Side-chain changes in a minibinder against a flatworm VPS37 protein

The target is a VPS37 C-terminal domain-containing protein from Platyhelminthes, the flatworms, and the sequence shown may be just one domain of it. Its site is mostly helical, with a short loop, and mixes hydrophobic side chains with charged ones.

Target sequence: MSGNQDDIDDKEQGNIQSSASVLSDISILNIAKALTENDMRVFLLLNIPLTICINNYEEMRTFNQREAAFSQKTLMYWKKLRETVKDDIKIAELEYALRQSDHKELADILVERNRMNLEITRDLLQK

The starting binder, 70 residues in four helices: DEDEKELAEAIKSGKPSNAIKIRYLTRKIMLKPLKKLVKENPDDKEIQLAAANSTKGVEDELEALAKALQ

A model of the two together, with the target as the first chain:
Amino acid sequence: MSGNQDDIDDKEQGNIQSSASVLSDISILNIAKALTENDMRVFLLLNIPLTICINNYEEMRTFNQREAAFSQKTLMYWKKLRETVKDDIKIAELEYALRQSDHKELADILVERNRMNLEITRDLLQK
Amino acid sequence: DEDEKELAEAIKSGKPSNAIKIRYLTRKIMLKPLKKLVKENPDDKEIQLAAANSTKGVEDELEALAKALQ
Repeated sequence: MSGNQDDIDDKEQGNIQSSASVLSDISILNIAKALTENDMRVFLLLNIPLTICINNYEEMRTFNQREAAFSQKTLMYWKKLRETVKDDIKIAELEYALRQSDHKELADILVERNRMNLEITRDLLQK
Repeated sequence: DEDEKELAEAIKSGKPSNAIKIRYLTRKIMLKPLKKLVKENPDDKEIQLAAANSTKGVEDELEALAKALQ
């Protein structure tokens, strides 16, 4: 996997972004900015293998990456692993994991933006 | 804590010989919050099952790394 762009003006690929706005790369990045290694419950409830979480954390620490890099890579792994699963199911799983992990506000944002078919933007997470 | 300080030191030194120590410490550090979560939520069967399924291979790997550091 070679996706490492912080500047997200890249839309030529036509991958996932065109069909599931709260699961778009931009939305995942913004959700990831709210999560850290202290939010292992989120990743656990999403059934992400602990070895993946550990490898991403090790990479972040070893290469002095931004704190969001760990969570972003981990959620992107989850999304790719489950790419054949309906978006409605993935969104419900993410909502549940967030609510169970004391991220009620983020879960509310996820649900509202999904209902509107809109991405999760940085402005919504600044509290 | 001590593990975080040791990890930071091992990374800062940049020695290739520290690779096993770094792998050991990152796994040890990442397992701590999971074990704490399990201990603090004894009645939460979803957490108990998910943590058990997630940690088995990592604990074996941690033990092997610890032996390699002896």

All structures and changes in binding described here come from computation, and none has been measured.

At the start, binder helix 1 lies against the target's Y57, R61 and T62. Helix 2 runs from target E58 across a hydrophobic patch that includes M40, L44, L50 and I54. Helix 3 reaches target L44 and Y96, and helix 4 meets target L50 and I54. Each trial makes one mutation in the best design so far and is judged against that design.

Binder A51, in helix 3, only grazes target L44. What does A51->Y do? It is computed to be strongly unfavorable. No reliable bound arrangement emerges, so there are no new contacts to read; perhaps the ring needs more room than the methyl group leaves.

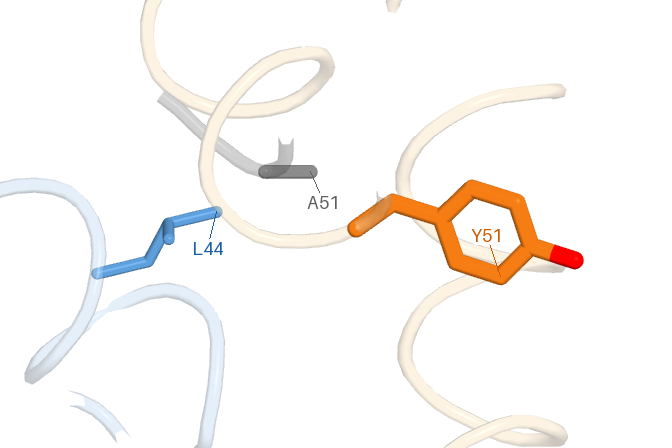
A51->Y laid onto the earlier design's pose near target L44, with the old side chain gray, the new one orange and target residues blue. Dashes in these pictures mark polar contacts in a single prediction; some don't hold up in repeat predictions, and the text doesn't count them.

In helix 2, binder T26 rests on target E58. How does T26->S fare? This mutation is computed to be favorable and is carried forward. Serine keeps the E58 contact and adds target Y57, possibly because shedding a methyl group lets the helix settle closer.

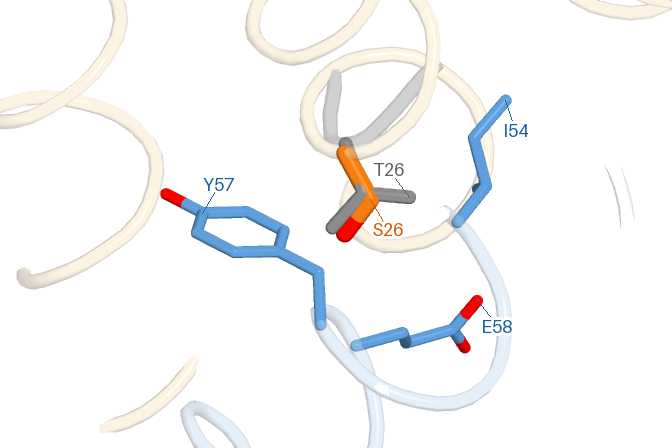
T26->S with target I54, Y57 and E58.

What about S54->W, at a helix 3 serine that brushes target L44 and L50? The change is computed to be highly unfavorable. The binder can no longer be placed with confidence, which suggests that the large indole is hard to fit here.

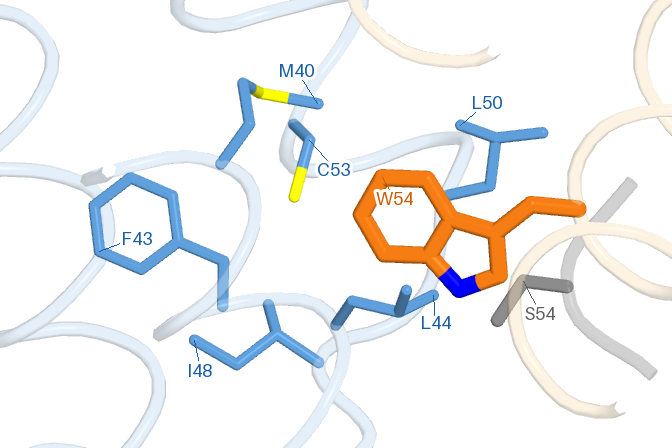
S54->W among target M40, F43, L44, I48, L50 and C53.

Binder E46, also in helix 3, lies against target L45 and Y96 and hydrogen bonds to the latter. What follows from E46->L? The result is computed to be strongly unfavorable. Leucine touches both neighbors but cannot make the hydrogen bond, and binder S26 loses target Y57. The polar tip of glutamate seems to supply something that packing alone does not.

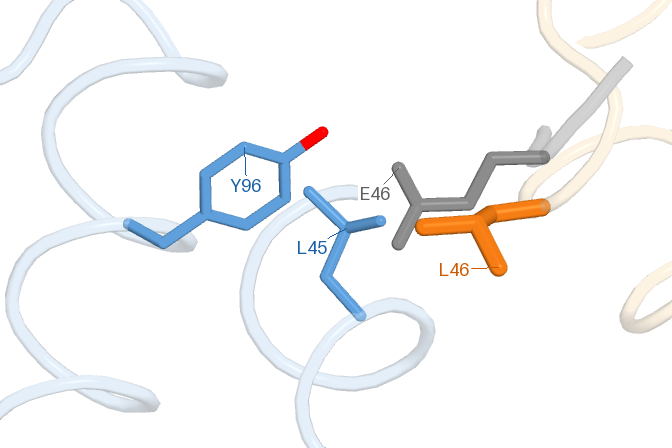
E46->L beside target L45 and Y96.

Over in helix 1, binder L7 sits against target Y57 and R61. Does L7->W help or hurt? It is computed to be unfavorable by a wide margin. Tryptophan retains only R61, binder S26 and I29 also lose target Y57, and the salt bridge from binder R27 to target E58 breaks. The bulky ring probably nudges helix 2 out of position.

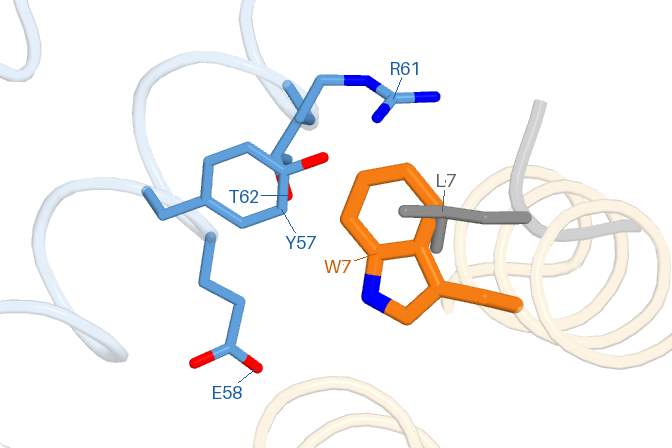
L7->W with target Y57, E58, R61 and T62.

Binder D44 lies in a loop, just within reach of target R41. What happens with D44->P? This trial is computed to be very unfavorable and yields no dependable complex. So faint a contact explains little, though proline may distort the turn into helix 3 or remove an aspartate that caps it.

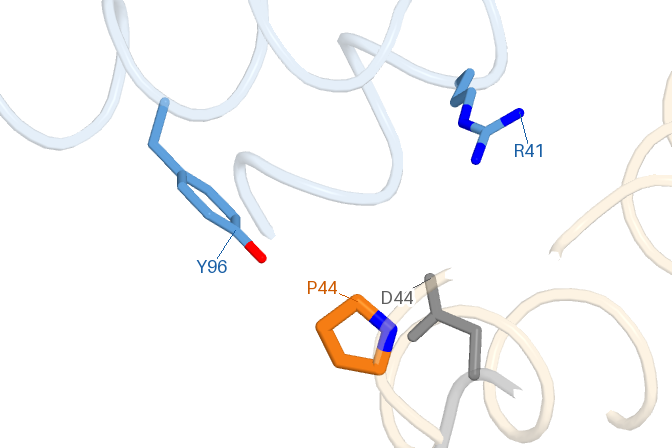
D44->P near target R41 and Y96.

And A50->Y, where the helix 3 alanine presses on target L44? It is computed to be strongly unfavorable. The binder's position becomes uncertain. A methyl group that already meets the target probably leaves no space for an aromatic ring.

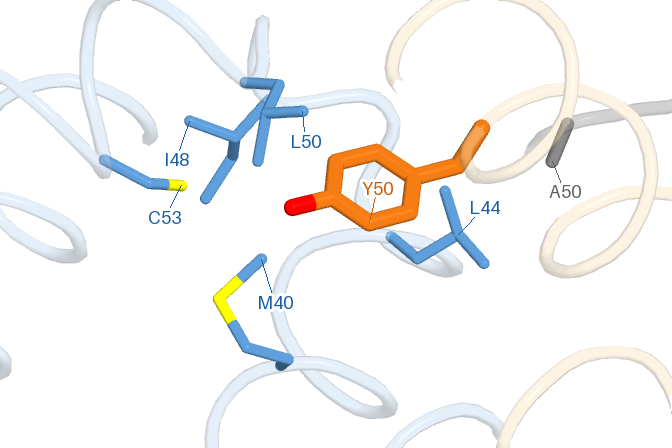
A50->Y laid onto the earlier design's pose, with target M40, L44, I48, L50 and C53.

Binder S26 now contacts target Y57 and E58. How is S26->H received? The mutation is computed to be highly unfavorable, with no well-defined binding mode. Serine ranks above threonine and histidine far below serine, a pattern consistent with a tight gap between the helices.

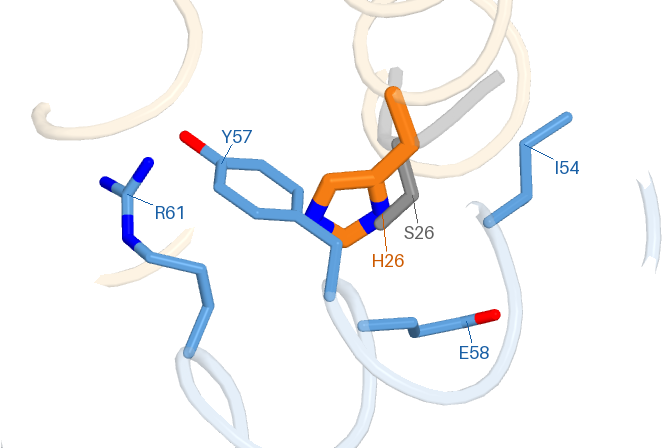
S26->H with target I54, Y57, E58 and R61.

Binder E4, early in helix 1, only skims target Y57 and R61 in the best design so far. What does the charge reversal E4->K bring? It is computed to be unfavorable. Lysine forms a salt bridge with target E37 and a backbone hydrogen bond to R61, but binder S26 loses target Y57, and binder E46 loses its packing against target L45 and Y96. In this design, the distant losses may outweigh the local gain.

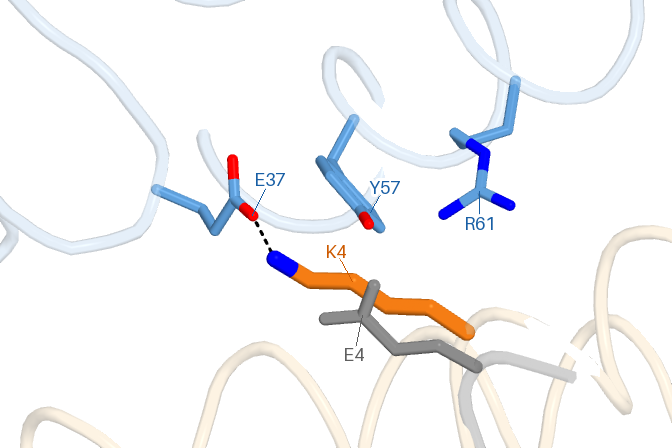
E4->K with target E37, Y57 and R61.

Further along helix 1, binder I11 leans on target R61 and T62. What of I11->H? The exchange is computed to be strongly unfavorable. Histidine holds on to T62 alone. Arginine has a hydrocarbon stem beneath its charge, and isoleucine plausibly covers that stem better than a polar ring can.

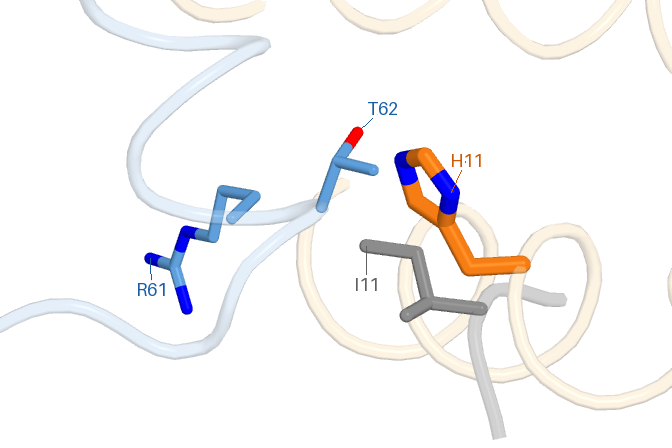
I11->H beside target R61 and T62.

Binder R27, in helix 2, touches target I54 and forms a salt bridge with target E58. Which way does R27->Y go? It is computed to be strongly favorable and joins T26->S in the best design so far. Tyrosine stays on I54 without the salt bridge, while binder V58 loses its own I54 contact. Elsewhere, binder S54 gains hydrogen bonds to the backbone of target I48 and L50. The benefit may therefore come from a shift that seats helix 3 against the target's loop.

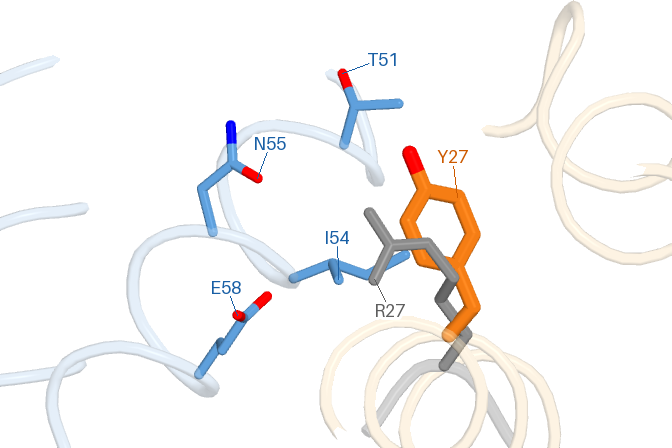
R27->Y with target T51, I54, N55 and E58.

Two turns on, binder L34 contacts target L50. What comes of shortening it with L34->V? This is computed to be favorable, and the valine is kept. It reaches both target L44 and L50, so a compact side chain that branches near the backbone seems to fit between them better.

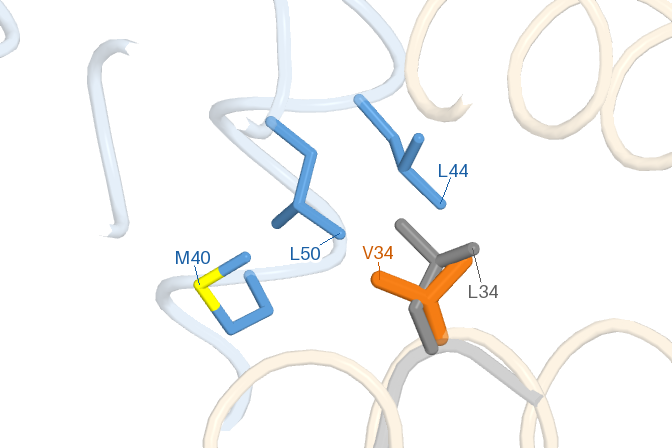
L34->V with target M40, L44 and L50.

With binder S54 now hydrogen bonded to the backbone of target I48 and L50, how does S54->Y turn out? It is computed to be unfavorable. Tyrosine spreads over target L44, I48, P49 and L50 and still bonds to I48, but the bonding to L50 disappears, and binder V34 trades target L44 for M40. Taken with the tryptophan result, this suggests that close approach matters more here than added surface.

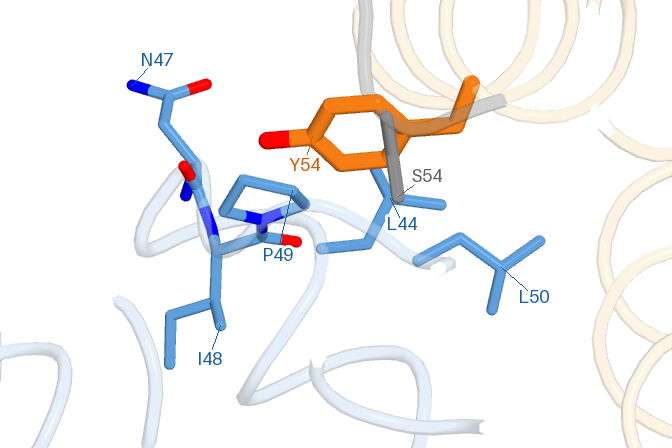
S54->Y with target L44, N47, I48, P49 and L50.

Binder A51 by now rests against target L44. What does a flexible chain do there, in A51->M? The outcome is computed to be unfavorable. Methionine keeps L44, and binder S26 and T55 pick up target Y57 and L50, respectively. However, binder E46 loses target L45, binder A50 loses target L44, and binder S54 loses a hydrogen bond to target L50. As with tyrosine, extra bulk probably unseats helix 3.

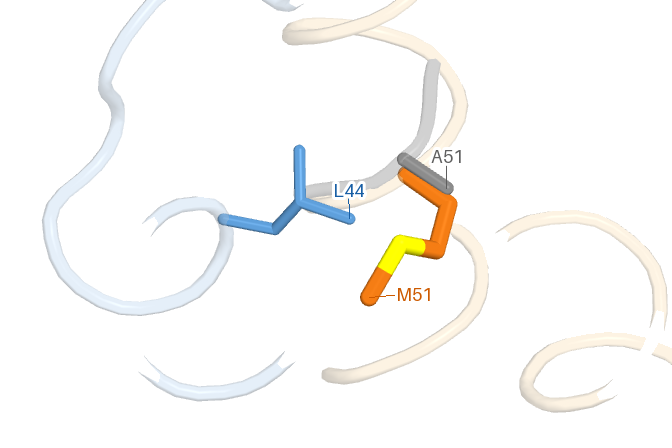
A51->M beside target L44.

Binder L7 still lies on target Y57 and R61. What is the effect of L7->K? It is computed to be very unfavorable. Lysine makes only glancing contact with target Y57 and E58, binder I11 leaves target R61 and T62, and binder I22 leaves target E58. A positive charge near R61 may push helix 1 away. Alongside tryptophan, this points to a need for both moderate size and nonpolar character.

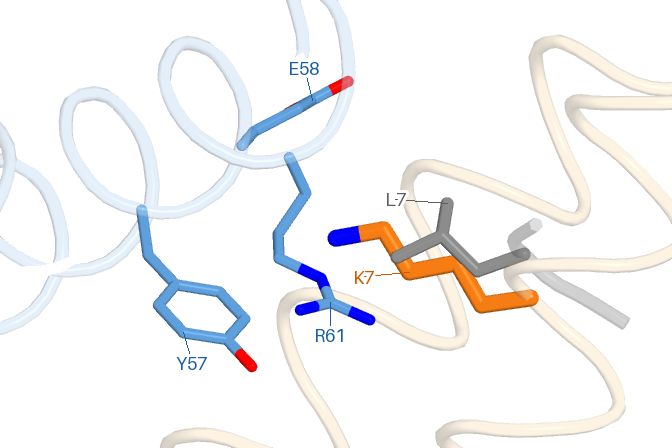
L7->K with target Y57, E58 and R61.

In the best design so far, binder E4 hydrogen bonds to target Y57 and makes a salt bridge and a backbone hydrogen bond with target R61. Where does E4->I land? It is computed to be roughly neutral and is not kept. Isoleucine hardly reaches either residue. The lost bonds may be worth little overall, as often happens where water competes for polar groups.

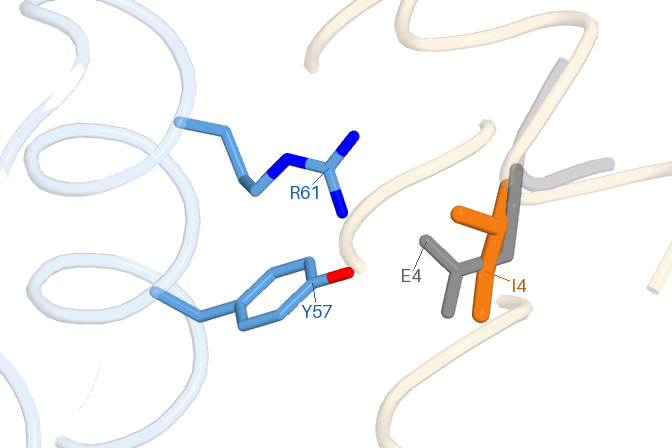
E4->I near target Y57 and R61.

Binder M30, in helix 2, nestles among target M40, C53, I54, Y57 and F70. What about M30->L? The swap is computed to make little difference, and methionine stays. Leucine meets the same residues, so this pocket appears to accept either hydrophobic side chain.

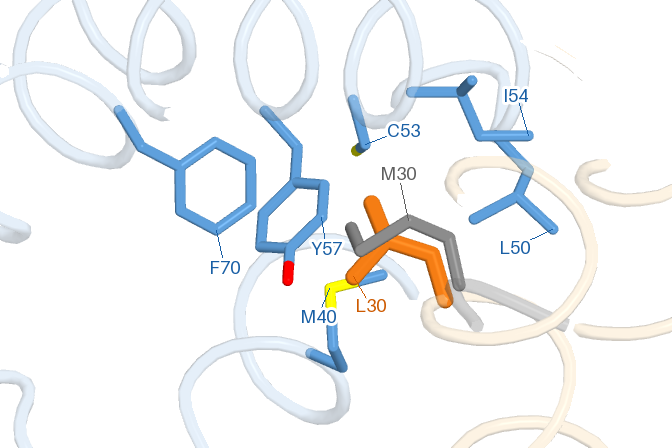
M30->L among target M40, L50, C53, I54, Y57 and F70.

Binder A8, in helix 1, has only slight contact with target R61. What does A8->Y change? It is computed to be about neutral, and alanine is retained. Tyrosine also just grazes R61, presumably pointing toward solvent. A salt bridge appears between binder D44 and target R41 without evident benefit.

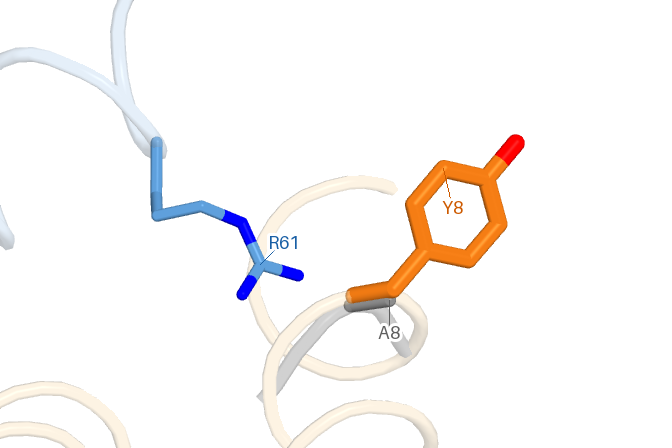
A8->Y near target R61.

How does E4->K fare in the present design, where binder E4 bonds to target Y57 and R61? Here it is computed to be essentially neutral and is not adopted. Lysine again pairs with target E37 and makes the backbone hydrogen bond to R61. Binder S26 gains target E58 and binder L7 loses target Y57, but binder E46 keeps its packing, which may be why the earlier penalty is absent.

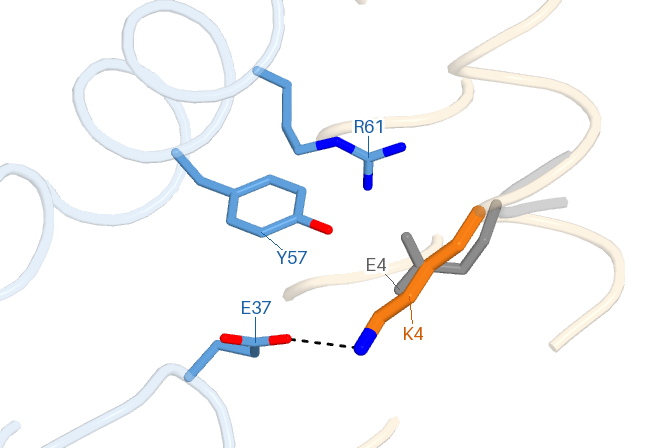
E4->K shown with target E37, Y57 and R61.

The best design overall is T26->S/R27->Y/L34->V, a combination computed to be strongly favorable relative to the start, with a confidently predicted interface.

Its sequence: DEDEKELAEAIKSGKPSNAIKIRYLSYKIMLKPVKKLVKENPDDKEIQLAAANSTKGVEDELEALAKALQ

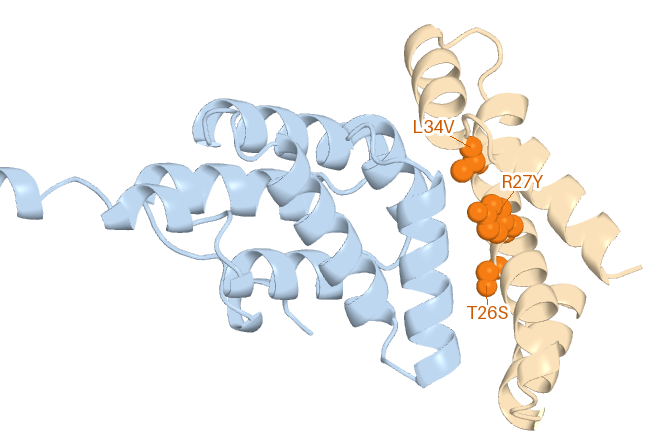
The whole final complex, with the target pale blue, the binder pale orange and the side chains that differ from the start as orange spheres.

What, then, does this target want from a binder? The predictions favor a hydrophobic center on helix 2: methionine or leucine at binder position 30 in the pocket around target M40, C53 and F70, tyrosine at 27 against target I54, and valine at 34 against target L44 and L50. Nearby, binder position 26 does best with a small serine. On helix 1, they favor medium-sized aliphatic side chains, binder L7 and I11, over the target's Y57, R61 and T62, while binder positions 4 and 8 are more forgiving in the final design.

On helix 3, the predictions favor alanines at binder positions 50 and 51 against target L44, serine at 54 bonding to the backbone of target I48 and L50, and glutamate at 46 bonding to target Y96. They argue against bulk at binder positions 26, 50, 51 and 54, a large ring or positive charge at 7, histidine at 11, leucine at 46 and proline in the loop at 44.